# Fitting a helical minibinder to the strands of a YceI-like protein

The starting design was a 65-residue minibinder whose second and third helices lay against the strands and neighbouring loops of its target, a lipid/polyisoprenoid-binding YceI-like domain-containing protein from Shewanella.

Target sequence: MLKWLTTLLLLIPFAHAADWQLDKSQSHLYAISIKAAEIAEVHRFTIASASLKNDQLFSLKVELASVESGVEQRDELLRSVLFEVAKYPDFRLSASLPDDWLAGVPLARVTPLDINGTLSLHGVKRTVPLKLNVVKISEQALLVVADEPVILNARDYGLVGGLHKLAQISQLDDISNLVPINFTLVLRKDD

Starting binder sequence: METPAERLARQLEEILERLAGTGSAEDFVREFLGAQRYVEREMPVEERAEAFVLLNRVIVRAFRS

Co-folded model of the target and the binder:
């Protein structure tokens, strides 16, 4: 009387590794540099990746080498003199949404979101306020835009010396330490 | 006198108003992203900062109702 109990090992694949991922082709980030007290220049960056995990944990990475100012020689100076991309390749932002916040966002309506994020730049981390507008386009797509630009102070990130060198090379009296950041993010969820 | 950025924002707003009632949220976002690509490709550098701010206001307003 031998009972062979075959233990049925239930292999349940989990497809919940990442909730939302950046659509790179529809997302962008700009920094605004003010020089000579009145000239605003837009510097475009490519967002390397972003995700929203568990509907709550946001992270974003920009490769600083992707900077485009419209002048290739200036882009190279930004990489080597200001950002020092060989040593500090990344701009990183992280934030945590309030519990269950995304579930409460209605379709096709703007929902404001005021939170703090942690910004890592040039080897320094700082808390930055984020004033955002979120639109749930569909159950699989989000639009995130800044309600107000995020204002960075270069002094907080040890960048004043690099800005001074750039100003000297460019024969400018100054470049502002205040750098507004604006962005548009499209995030998509795999089905 | 309307700046180029103000003109673009007004044109986007007019397009989104025509889509109201028949267009999806995806249609609205497609037009908005198209306007942003126009800024990147066609507008003088000195006009782009204002344009991005105004376009963000237009898309937010389109979804506020």
């Amino acid at each position: 009387m031998l009972k062979w109990l075959t233990t049925l090992l239930l292999l349940i694949p989990f497809a919940h590794a990442a909730d939302w991922q950046l659509d790179k082709s529809q997302s962008h980030l700009y920094a605004i540099s003010i020089k000579a007290a009145e000239i605003a220049e837009v510097h475009r960056f490519t967002i390397a990746s972003a995700s929203l995990k568990n509907d709550q944990l946001f992270s974003l990475k920009v490769e600083l080498a992707s900077v485009e100012s419209g002048v290739e020689q200036r882009d190279e100076l930004l990489r080597s003199v200001l950002f020092e991309v060989a040593k500090y390749p990344d701009f990183r932002l992280s934030a945590s949404l309030p519990d269950d916040w995304l579930a409460g966002v209605p379709l096709a309506r703007v929902t404001p979101l005021d939170i703090n994020g942690t910004l890592s730049l040039h080897g320094v981390k700082r808390t930055v306020p984020l004033k955002l507008n979120v639109v749930k386009i569909s159950e699989q797509a989000l639009l995130v835009v800044a309600d107000e630009p995020v204002i960075l102070n270069a002094r907080d990130y040890g960048l004043v010396g690099g800005l001074h060198k750039l100003a000297q090379i460019s024969q400018l009296d100054d470049i502002s330490n205040l750098v507004p950041i604006n962005f548009t993010l499209v995030l998509r969820k795999d089905d | 006198m309307e700046t180029p950025a103000e003109r673009l924002a007004r044109q986007l707003e007019e397009i989104l108003e025509r889509l109201a009632g028949t267009g999806s949220a995806e249609d609205f976002v497609r037009e908005f992203l198209g306007a942003q690509r126009y800024v990147e490709r066609e507008m003088p550098v000195e006009e782009r900062a204002e344009a991005f701010v105004l376009l963000n206001r237009v898309i937010v307003r389109a979804f506020r109702s």

On the binder's helix 2, A25, E26 and V29 gathered around target I137, while F32 covered target L143, V145 and T184. Further along, Q36 and E40 made polar contacts. Helix 3 ran from target I32 and Y30 to the loop bearing A108 and V110, with binder N56 hydrogen-bonded to target N182 on the way. All structures and binding effects described here were predicted by a model, not measured in a laboratory.

## 1. L19M

The L19M mutant was predicted to bind about as well as the starting design, which remained the running best. Neither leucine nor methionine at this helix 1 position kept in steady contact with the target.

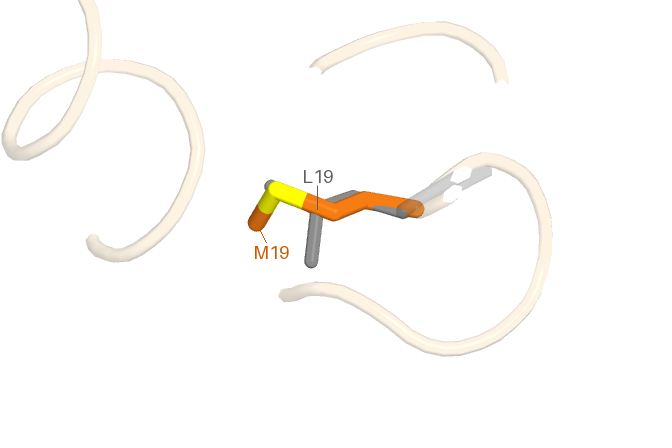
L19M, with no target residue near enough to draw; close-ups show the old side chain in gray, the new in orange and target residues in blue. Dashes in these pictures mark polar contacts in a single prediction; the discussion ignores those that don't recur across predictions.

## 2. E40H

E40H came out level in the prediction and was not kept. The glutamate had rested against target Y30 and R44, hydrogen-bonding to the first and forming a salt bridge with the second. Histidine lost the salt bridge but preserved the rest and also reached target H28. A negative charge therefore seemed dispensable here.

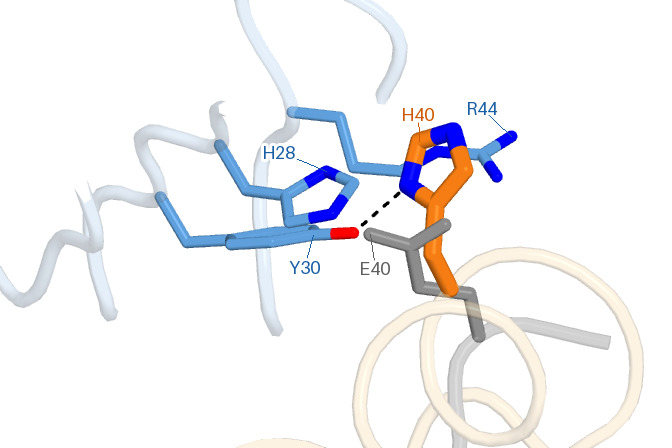
E40H beside target H28, Y30 and R44.

## 3. E40N

E40N was predicted to diminish binding. The mutant could not be placed on the target with confidence, so its contacts were unknown. Asparagine has less reach than glutamate or histidine and may have fallen short of target Y30 and R44.

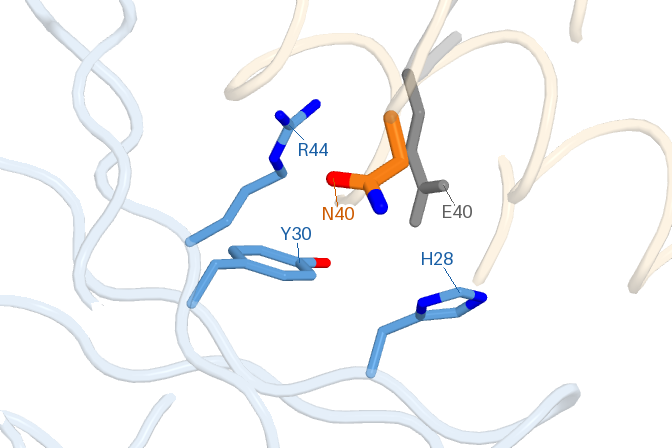
E40N with target H28, Y30 and R44.

## 4. E26A/L33M

The double replacement E26A/L33M came out far behind in the prediction. Binder E26 had leaned on target I137, and binder L33 on target Q26, whereas the mutant had no reliable binding position. Either change to helix 2, or both, could have been responsible.

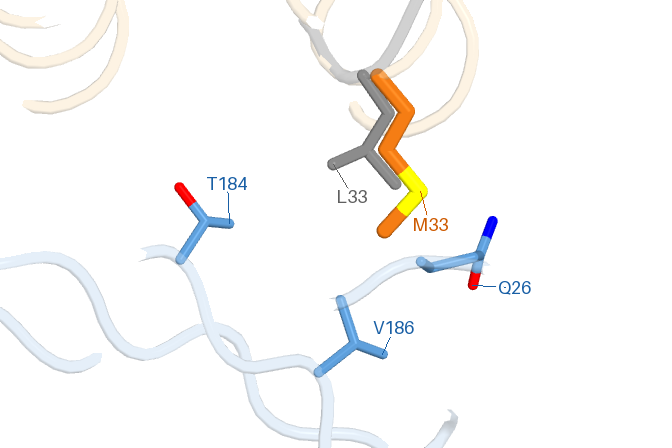
L33M, laid onto the earlier design's pose, with target Q26, T184 and V186.

## 5. E26T

With E26T alone, the binder was predicted to bind far worse. No trustworthy arrangement emerged to show what became of the contact with target I137. Threonine is shorter than glutamate, uncharged and, being β-branched, less suited to a helix, and any of these differences might have mattered.

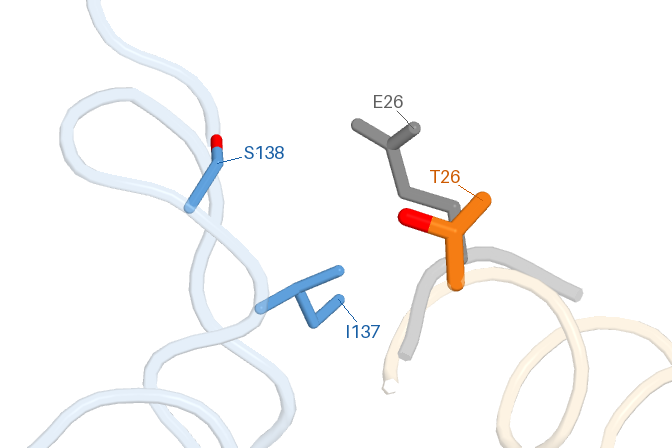
E26T near target I137 and S138.

## 6. L33F

L33F was predicted to diminish binding sharply. Leucine had fitted against target Q26, but with phenylalanine the placement of the binder became uncertain. One plausible reading was that a broad, rigid ring did not fit the space between helix 2 and the target.

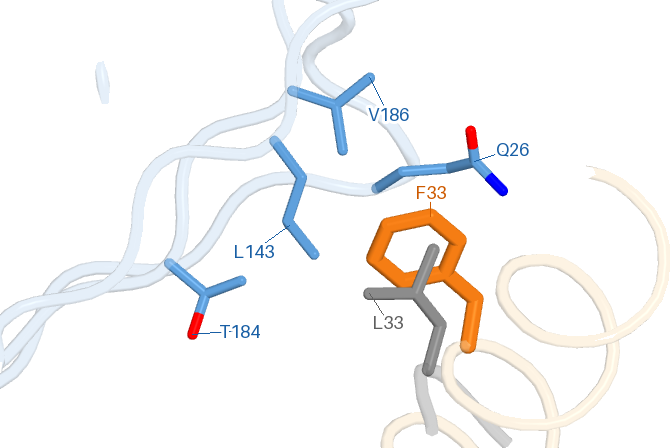
L33F with target Q26, L143, T184 and V186.

## 7. F63M

F63M left predicted binding essentially unchanged and was not adopted. Near the end of helix 3, phenylalanine had touched target A108, R109 and V135. Methionine gave up R109 but kept the others, along with the backbone-to-backbone hydrogen bond to target V110. This largely nonpolar patch apparently did not require an aromatic ring.

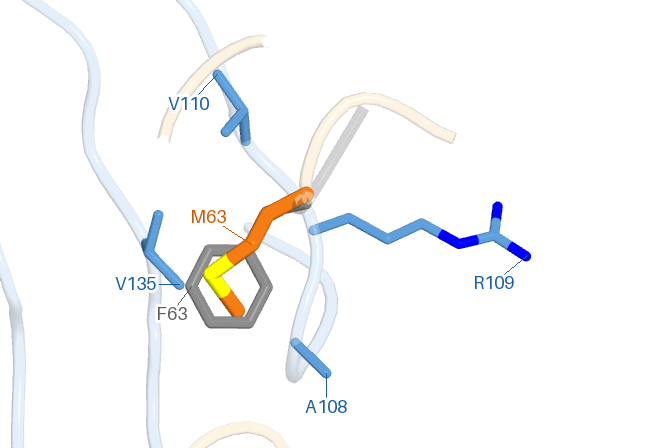
F63M among target A108, R109, V110 and V135.

## 8. Q36A/R64N

The prediction put Q36A/R64N far behind the running best. Binder Q36 had lain against target T184 and hydrogen-bonded to it, while binder R64 had rested on target V110. The mutant yielded no dependable complex. Alanine cannot make that side-chain hydrogen bond, and asparagine lacks arginine's long aliphatic stem, but the two effects could not be separated.

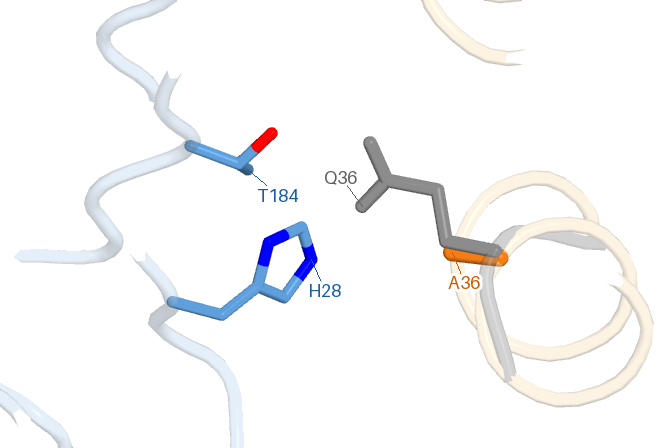
Q36A, laid onto the earlier design's pose, with target H28 and T184.

## 9. V53A

V53A made no appreciable difference to predicted binding, so the starting design was still the running best. This helix 3 valine had only grazed target N182, and alanine made no lasting contact. Binder E40 also stopped packing against target Y30, without evident cost.

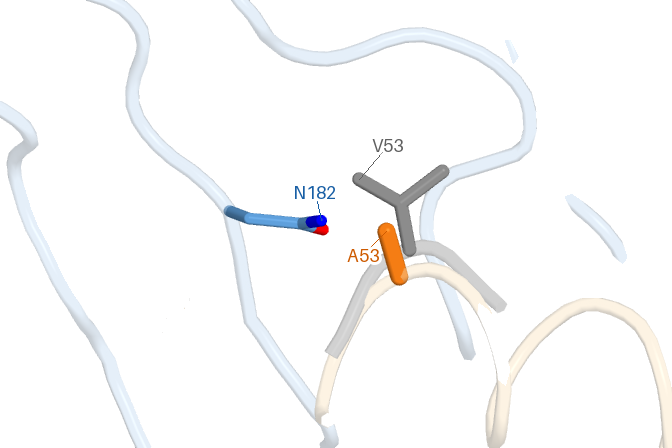
V53A beside target N182.

## 10. M43L/R57K

M43L/R57K came out ahead in the prediction and became the running best. Neither binder position, 43 in a loop or 57 in helix 3, touched the target steadily before or after, and binder E40 lost its packing against target Y30. The contacts did not explain the gain, and neither replacement could be credited alone.

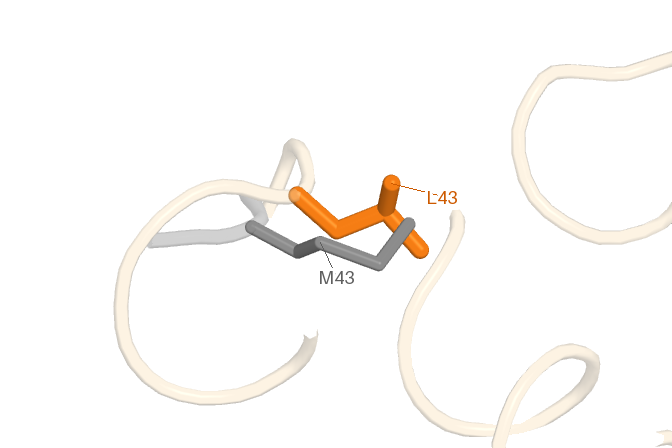
M43L, with no target residue close enough to draw.

## 11. R30Q/F52L

Adding R30Q/F52L was predicted to boost binding, and both replacements were carried forward. On helix 2, arginine had found no steady partner, whereas glutamine hydrogen-bonded to target Q26. On helix 3, leucine kept phenylalanine's contact with target Y30 and added target V42. Binder E40 also gained packing against target R44. The new hydrogen bond or a closer nonpolar fit could have helped, but neither replacement was tested alone.

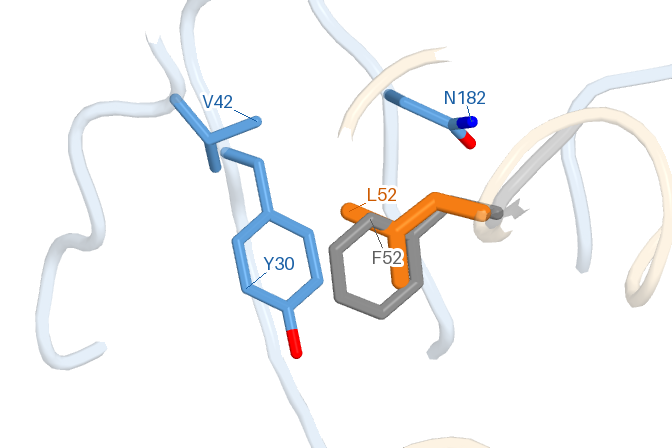
F52L with target Y30, V42 and N182.

## 12. E26Y/Q30Y

The E26Y/Q30Y mutant was predicted to bind much worse. In the running best, binder E26 formed a salt bridge with target R188, and binder Q30 hydrogen-bonded to target Q26. Bulky tyrosines a helical turn apart may have disrupted both interactions, though the modelled complex was too uncertain to show this.

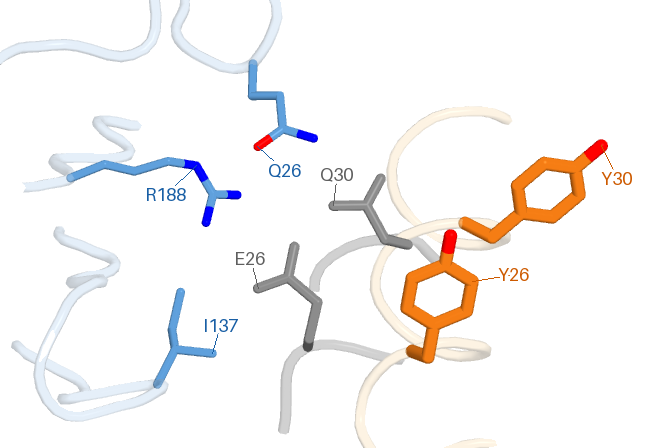
E26Y/Q30Y, laid onto the earlier design's pose, with target Q26, I137 and R188.

## 13. L33H

L33H fell far behind in the prediction. Where leucine had sat against target Q26, histidine left the binder without a convincing placement. Together with L33F, this suggested that the site suited leucine's branched aliphatic shape better than a flat ring, whether polar or nonpolar.

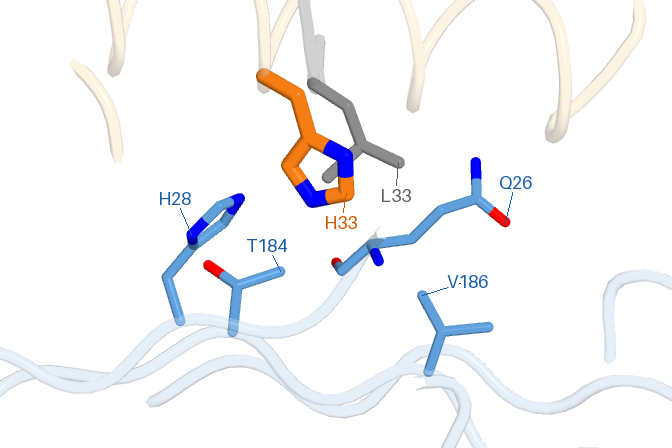
L33H with target Q26, H28, T184 and V186.

## 14. Q30R/S65N

Q30R/S65N was predicted to diminish binding greatly. Binder Q30 had supplied the hydrogen bond to target Q26, while the terminal S65 had merely brushed target R109. The mutant's own contacts could not be established. Losing that bond, or bringing a positive charge near target R188, might have hurt. Yet earlier designs had accommodated arginine at position 30, so the blame could not be assigned to it alone.

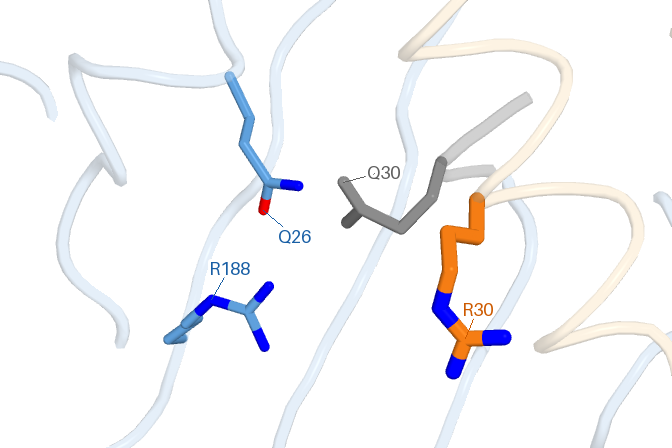
Q30R near target Q26 and R188.

## 15. F28K

F28K was predicted to bind far better and became the running best. Neither side chain at this helix 2 position made steady contact with the target, but the interface shifted elsewhere. Binder V29 reached target L143, binder A49 met target A40, and binder N56 hydrogen-bonded to the backbone of target A146. Meanwhile, binder E40 lost its packing against target R44, and binder F63 lost both its contact with target R109 and its backbone hydrogen bond to target V110. The benefit was presumably indirect, perhaps through a change in how the helices sat together.

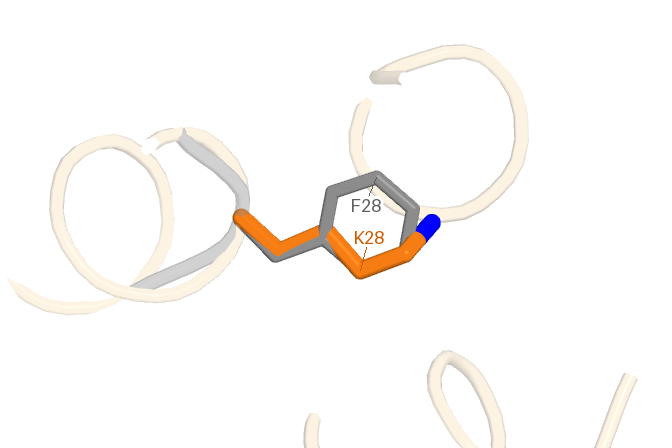
F28K, with no target residue within drawing distance.

## What the predictions favored

The best design overall carried F28K/R30Q/M43L/F52L/R57K. It had a confidently modelled interface and was predicted to bind far better than the start.

Final binder sequence: METPAERLARQLEEILERLAGTGSAEDKVQEFLGAQRYVERELPVEERAEALVLLNKVIVRAFRS

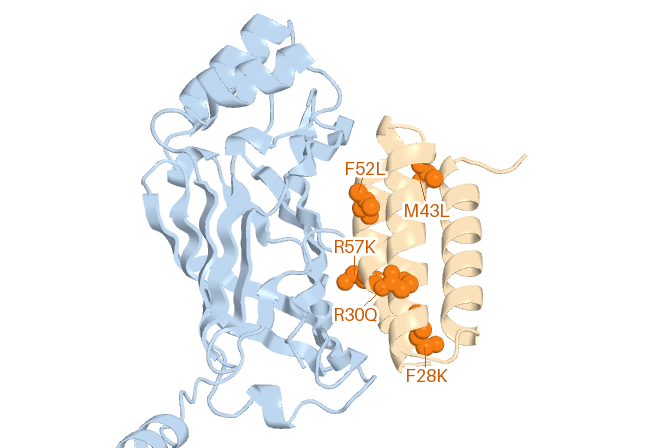
The whole final complex, with the target in pale blue, the binder in pale orange and side chains that differ from the start as orange spheres.

The predictions favored a mostly nonpolar face spread over two helices. Binder A25, V29, F32 and I59 covered the target's I137, L143 and V145 patch. Binder A49 and L52 met the region around target Y30, I32 and V42, while binder V60, F63 and the side chain of R64 surrounded target V110. Methionine served about as well as phenylalanine at position 63. Many of the other positions were never varied, so their roles rested on modelled contacts alone.

Polar partners completed the fit. Binder Q30 and Q36 hydrogen-bonded to target Q26 and T184 respectively, and binder N56 to target N182, T184 and nearby backbone. In the final complex, binder K57 also formed a salt bridge with target D147. Binder position 40 suited a side chain able to hydrogen-bond to target Y30, either glutamate or histidine. Without steadily touching the target, position 28 strongly favored lysine over phenylalanine.

The predictions were least forgiving along helix 2, where they favored keeping E26 and L33 and avoiding threonine at 26, rings at 33 and asparagine at 40.